Researcher: An arginine stands out among the tyrosines, phenylalanines and methionines of this site on our target, the MORN repeat protein from Neisseria bacilliformis.

The target sequence is: MGLNAQNQLDGIYKDYYPDGSIKSISQYRNGKLDGEMRRFYPGGKPEYSVFFRNDQKHGSYKGWYRNGQLMFSTQNCNGRRCAPVLEYDEQGNLEMRQEFDDNGAFKRQQHYDPQGRPHGLEIFGLYRDGRPVLNKEGKVMMDCTVQWKHGVKDGDETHYKDRPKSGKQRVDYVIKWQDGQQLPR

The starting minibinder, 93 residues long, is: MRRFSLSELSKILSAQILVRIDFLLRQFRKKARKFKNSSSFSRKVSDSVSDDGSGDDDFPVTLYATDDDEVSIYLTTPSGEVFVVREPLLRRL

Predicted complex (target, then binder):
């Protein structure tokens, strides 16, 4: 690890666990994170890797389980989410995908079973005229959610009103599904 | 002890610590999904949503400065597990 002429971190910085194994490797330029930062589990397997530019996430962002399998992978562009988040189970199966619009706002989330079929919750962000509708905290409101079971709709498909009261969005209507077939009412 | 959003934390913590918190929250959310799917039913129906703010995913995060050279961050899961992160301060808070 070094310092530049202004006594700022510059170059590679390493940190270690008490047993001497590597804990983290970071890269600094003019006192700011710039380049790849890696962190390791005790014992030396990778925990996560993230790229920075001028202290902002910029590039690949990946995390791993202790067994070495990829846990998630995504990308950031100057602090903004600019690629889907892909999450995997400990066996390497895709478990969840989050999608974002061109400005990094939430758009859609889908879950999968180990065979890659839709399974569990699907969530849609509320959009009007191609733009996200935000609550008071600046978060994208829900448009609807869909329950899946091994590739078919099963359970509630819930549609929400876009005018929440008391912090929670109100349900507009529900469509009920059983084994891919819409139930009456 | 005070709960913080990621937006609030970004104003006072270094980028390295923020990534550490984000990584731990991702693990926490995965554990929370598995806990809800177990035989012990969870009453927090809004906890199943993404981190985009369309649901309730704020968890108690407590930040302590133990002295001038270390910060401790506590994350508590709905099942009662506590994740503690102790990081050296390369920059002042």
């Amino acid at each position: 690890m070094g310092l530049n002429a202004q006594n700022q971190l510059d170059g590679i910085y390493k940190d270690y666990y008490p047993d001497g194994s590597i804990k983290s490797i970071s890269q600094y330029r003019n006192g700011k994170l710039d380049g790849e930062m890696r962190r390791f589990y005790p014992g030396g397997k990778p925990e996560y890797s993230v790229f920075f530019r001028n202290d902002q996430k910029h590039g690949s962002y990946k995390g791993w389980y202790r067994n070495g399998q990829l846990m998630f992978s995504t990308q950031n562009c100057n602090g903004r989410r600019c690629a889907p988040v892909l999450e995997y189970d400990e066996q390497g199966n895709l478990e969840m995908r989050q999608e974002f619009d061109d400005n990094g706002a939430f758009k859609r989330q889908q879950h999968y079973d180990p065979q890659g079929r839709p399974h569990g919750l699907e969530i849609f962000g509320l959009y009007r005229d191609g733009r996200p509708v935000l609550n008071k905290e600046g978060k994208v409101m829900m448009d609807c959610t869909v329950q899946w079971k091994h590739g078919v709709k099963d359970g509630d498909e819930t549609h929400y009103k876009d005018r929440p009261k008391s912090g929670k969005q109100r349900v507009d209507y529900v469509i009920k599904w059983q084994d891919g077939q819409q139930l009456p009412r | 002890m005070r709960r913080f959003s990621l937006s609030e934390l970004s104003k006072i913590l270094s980028a390295q610590i923020l990534v550490r918190i984000d990584f731990l929250l991702r693990q926490f959310r995965k554990k929370a999904r598995k806990f809800k799917n177990s035989s012990s039913f969870s009453r927090k129906v809004s906890d199943s949503v993404s981190d985009d703010g369309s649901g309730d995913d704020d968890f108690p995060v407590t930040l302590y400065a133990t002295d001038d050279d270390e910060v401790s961050i506590y994350l508590t899961t709905p099942s009662g597990e506590v994740f503690v992160v102790r990081e050296p301060l390369l920059r002042r808070l």

How do they meet?

Modeller: The structures are computed, so every effect on binding is a prediction rather than a measurement. Binder helix 2 lies across the target's strands. Its Val19 and Phe23 rest on aromatic side chains, its Arg20 pairs with target Glu47 beside that arginine, Arg39, and its Lys30 reaches target Glu87 and Glu95.

Researcher: What does L90Y/R92G do in the binder's tail?

Modeller: It is predicted to improve binding and becomes the current lead. The pose shifts: Leu90 grazed target Tyr28, whereas Tyr90 brushes target Gln109 and Ile123. Arg92 had no steady partner, while Gly92 approaches target Gln98 and Gln109. Binder Glu87 also switches its salt bridge from target Arg39 to Lys139. Neither substitution can be credited alone.

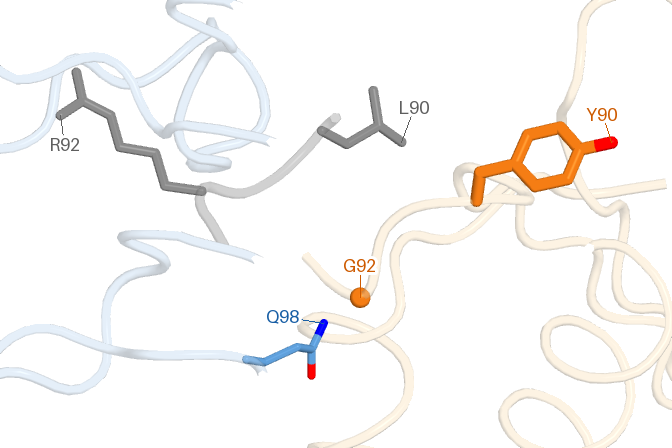
L90Y/R92G near target Gln98, with the old binder laid onto the new pose, old side chains gray, new ones orange and target residues blue. Each close-up shows one of several predicted models, with close polar atoms joined by dashes; a bond that most other predictions lack is treated as absent in the text.

Researcher: And K30M, in helix 2?

Modeller: It is predicted to be tolerated, without gain, so the lead stays. Lys30 hydrogen-bonds to target Tyr65 and the Tyr88 backbone and pairs with Glu95. Methionine instead lies against target Met71 and Glu87, packing that may offset the lost polar bonds.

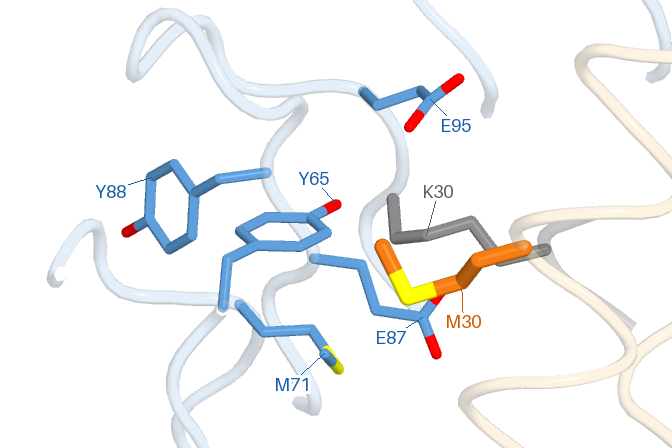
K30M with target Tyr65, Met71, Glu87, Tyr88 and Glu95.

Researcher: How does Q16E/L75V/L93D fare?

Modeller: This mutant comes out ahead in the prediction and is carried forward. In helix 2, Glu16 keeps the hydrogen bond to target Tyr28. Strand position 75 has no lasting target contact, and Asp93, like the leucine, only skims target Arg81 and Phe106. Binder Arg26 gains a salt bridge to target Glu87, and Tyr90 a backbone hydrogen bond to target Gln109. These may help, though the substituted residues' own contacts explain little.

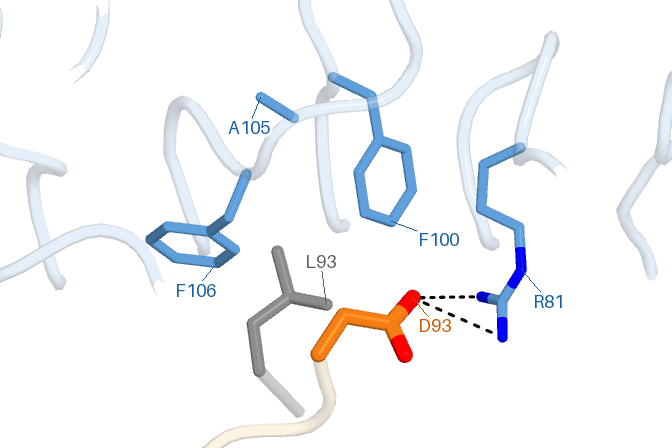
L93D with target Arg81, Phe100, Ala105 and Phe106.

Researcher: What about A15W/K30Q?

Modeller: It is predicted to impair binding severely and is dropped. No reliable pose emerges. Tryptophan may be too bulky where Ala15 meets target Phe52 and Asp55, and glutamine cannot form Lys30's salt bridges, but the effects are not separated.

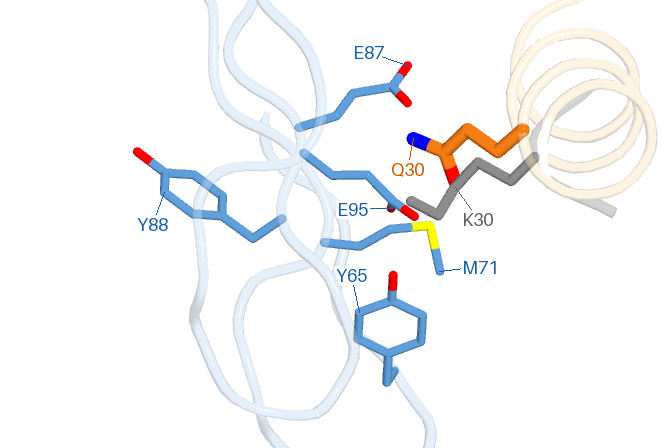
K30Q laid onto the earlier pose, near target Tyr65, Glu87 and Glu95.

Researcher: And E16Y/R20Y/Q27F, all in helix 2?

Modeller: That mutant comes out far behind in the prediction. It binds in a different modelled pose, with Tyr16 hydrogen-bonding to target Ser24 instead of Tyr28. Tyr20 still lies against target Arg39 and Tyr48 but lacks the salt bridge to Glu47, while Phe27 meets target Met71 as glutamine did. The rings may be poor replacements for polar contacts that position the helix.

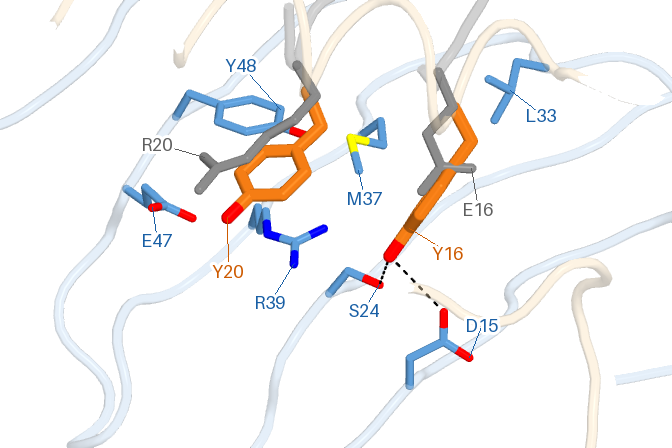
E16Y/R20Y with target Ser24, Met37, Arg39, Glu47 and Tyr48.

Researcher: What happens with R20E/R91G?

Modeller: The pair is predicted to be very damaging, and the binder cannot be placed with confidence. Glu20 would face its own charge at target Glu47, and glycine removes the side chain that Arg91 laid on target Phe106 and Ile123. Either could contribute.

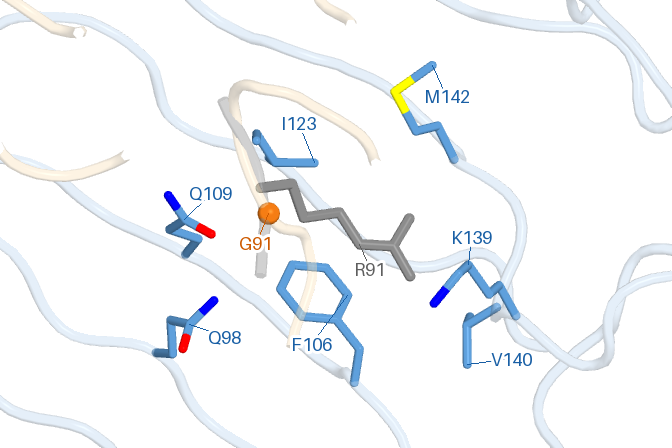
R91G laid onto the earlier pose, near target Phe106, Ile123 and Val140.

Researcher: And S46T, in strand 1?

Modeller: Predicted binding is essentially unchanged, and the lead stays. Neither serine nor threonine steadily engages the target here.

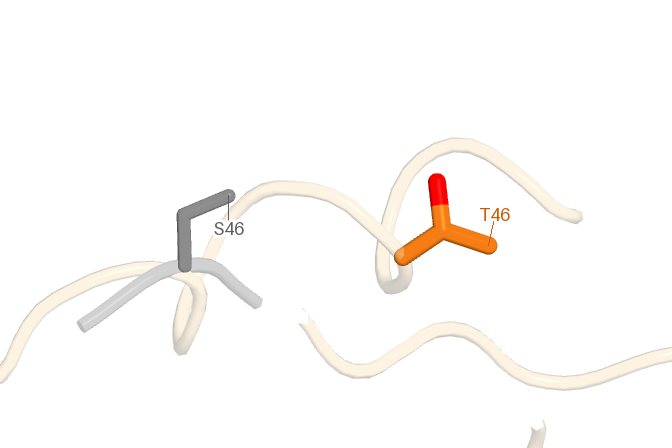
S46T, with the old binder laid onto the new pose and no target residue close enough to draw.

Researcher: What do the loop substitutions G55H/R91F do?

Modeller: They come out level in the prediction and are not kept. Position 55 has no regular partner either way. Phe91 retains contact with target Phe106 and Ile123 and adds Met142, but loses arginine's hydrogen bond to the Val140 backbone, possibly an even trade.

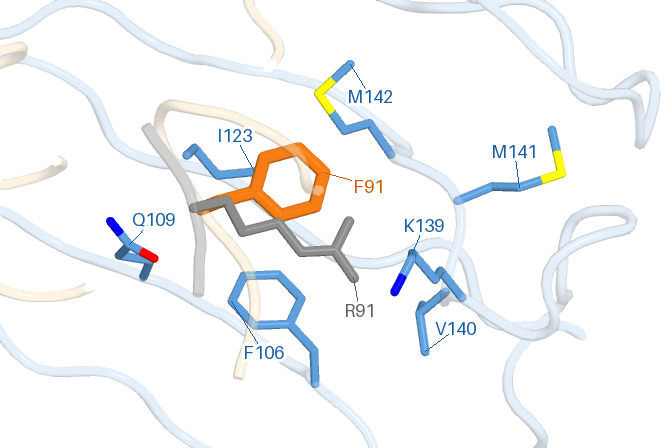
R91F with target Phe106, Ile123, Val140 and Met142.

Researcher: How about A15V/S54D?

Modeller: It is predicted to be tolerated but does not displace the lead. Val15 meets target Phe52 and Asp55 as alanine did, although binder Val19 loses touch with target Val50. Loop position 54 still only brushes target Lys23, without forming a salt bridge.

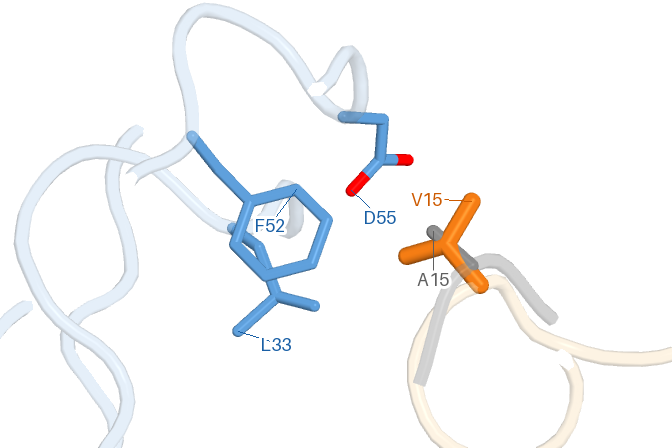
A15V with target Leu33, Phe52 and Asp55.

Researcher: And D93W, at the tip of the tail?

Modeller: It is predicted to be advantageous and gives the new lead. Aspartate hardly reached the surface, whereas tryptophan settles on target Phe106, Ile123 and Met142, with backbone-mediated hydrogen bonds to Lys139 and Val140. A broad ring plausibly covers this hydrophobic patch well enough to outweigh the lost salt bridge between binder Arg26 and target Glu87. Binder Arg91, which occupied the patch, now only grazes target Met142 and Gln169.

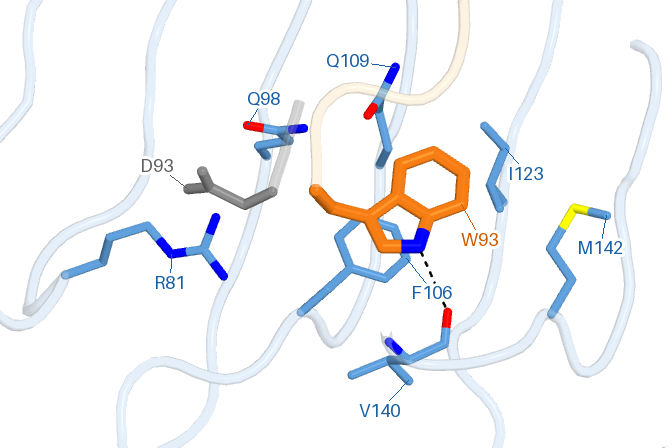
D93W with target Phe106, Ile123, Val140 and Met142.

Researcher: What does R20A/Q27F/D69E do?

Modeller: It is predicted to impair binding greatly. Ala20 loses the salt bridge to target Glu47 and scarcely reaches Tyr48, while Phe27 only skims target Met71. The pose shifts, and new salt bridges, including one from strand residue Glu69 to target Lys168, apparently fail to compensate. Losing Arg20 is a plausible cause, though it is not isolated.

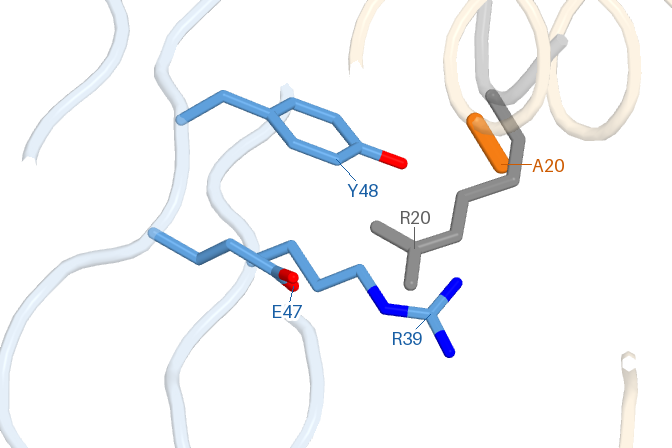
R20A with target Arg39, Glu47 and Tyr48.

Researcher: And S54L/W93D?

Modeller: This mutant falls far behind in the prediction, with no dependable pose. It removes the ring from the target's hydrophobic patch and puts leucine where Ser54 grazed target Tyr13. An earlier lead held its pose with Asp93, so Leu54 probably adds to the damage.

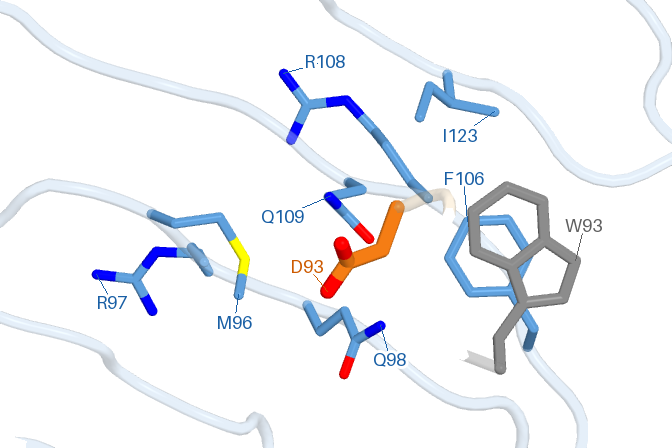
W93D laid onto the earlier pose, near target Gln98, Phe106 and Ile123.

Researcher: How does R29K/R91G compare?

Modeller: It comes out behind in the prediction. Helix position 29 has no steady target contact either way. Gly91 gains backbone hydrogen bonds to target Gln98 and Gln109, but binder Gly53, Gly92 and Trp93 lose theirs to target Tyr13, Gln98 and Lys139, respectively. Added flexibility may let the tail settle less favorably.

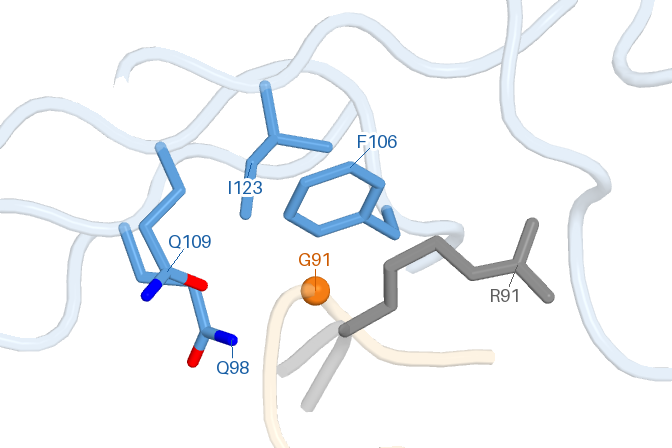
R91G, with the old binder laid onto the new pose, near target Gln98, Phe106, Gln109 and Ile123.

Researcher: What about R91G/W93D?

Modeller: The combination is predicted to be damaging. Gly91's backbone bonds to target Gln109 and Asp93 pairs with target Arg81, but these seem not to replace the tryptophan's packing. Binder Val19 also loses contact with target Tyr61.

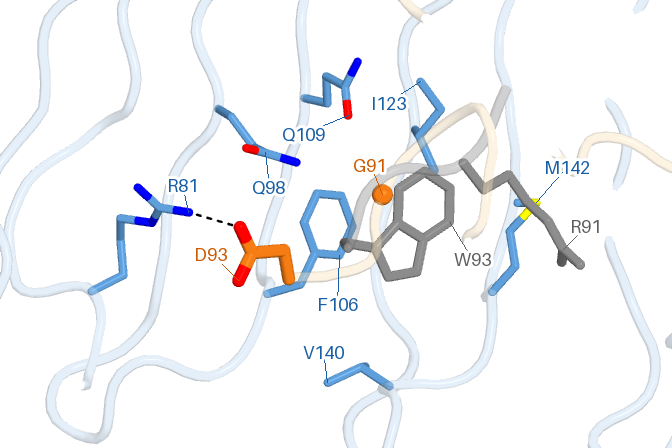
R91G/W93D with target Arg81, Phe106, Gln109 and Ile123.

Researcher: And A15P/S39A/R91G?

Modeller: It is predicted to impair binding. Pro15 keeps alanine's contacts and adds target Leu33, though proline may strain the helix. Loop position 39 has no steady partner, Gly91 only brushes target Gln109 and Ile123, and binder Gly53 and Gly92 lose their backbone bonds to the target. No single cause can be assigned.

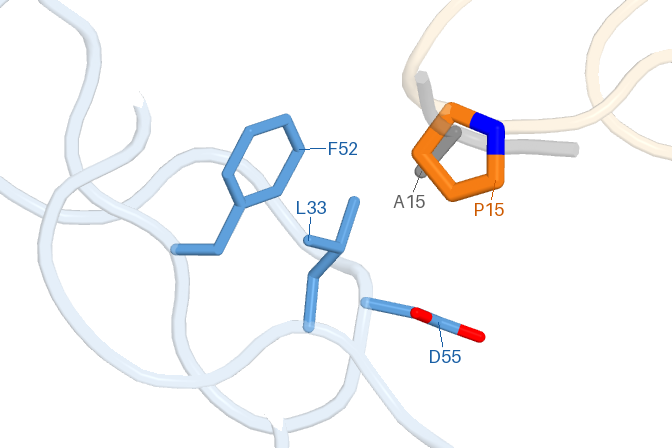
A15P with target Leu33, Phe52 and Asp55.

Researcher: What does F83Y/R91G/W93D do?

Modeller: In the prediction it comes out behind the current lead. Strand position 83 makes no lasting target contact. Gly91's backbone bonds to target Gln109, but Asp93 merely grazes the area around target Phe106, which again suggests a cost to losing the ring.

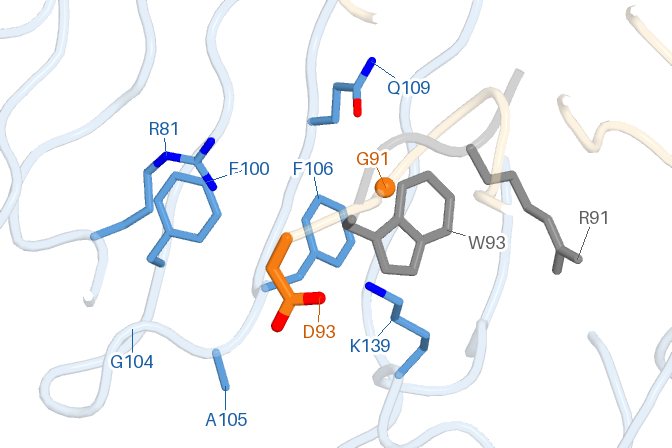
R91G/W93D with target Arg81, Phe100, Phe106, Gln109 and Lys139.

Researcher: Which design is best overall?

Modeller: The one carrying Q16E/L75V/L90Y/R92G/L93W, with position 93 reached by way of aspartate. It comes out far ahead of the start in the prediction, with a confidently modelled interface.

Its sequence is: MRRFSLSELSKILSAEILVRIDFLLRQFRKKARKFKNSSSFSRKVSDSVSDDGSGDDDFPVTLYATDDDEVSIYVTTPSGEVFVVREPLYRGW

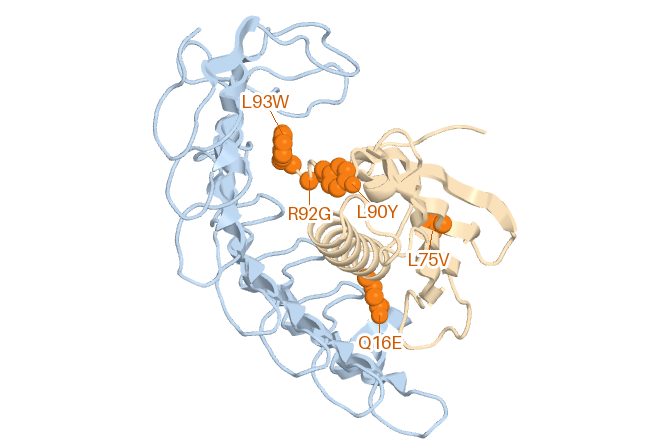
The whole final complex, with the target pale blue, the binder pale orange and side chains that differ from the start as orange spheres.

Researcher: So what does this target want from a binder?

Modeller: The predictions favor a helix across the target's strands and a tail anchored on its hydrophobic patch. On the helix, nonpolar Val19 and Phe23 cover the aromatic surface around target Tyr48, though neither is varied here. Position 15 accepts small alanine or valine, and position 16 suits a hydrogen-bonding partner for target Tyr28. Position 20 appears to need a long, positive side chain for target Glu47: every mutant lacking Arg20 falls far behind, although each has other substitutions too. Position 30 takes lysine or methionine, so reach may matter more than charge.

In the tail, the clearest predicted gain is a large aromatic residue at position 93, against target Phe106, Ile123 and Met142. The predictions disfavor returning it to aspartate, as well as the combinations that put glycine at 91 or add bulky rings or proline to the helix's binding face.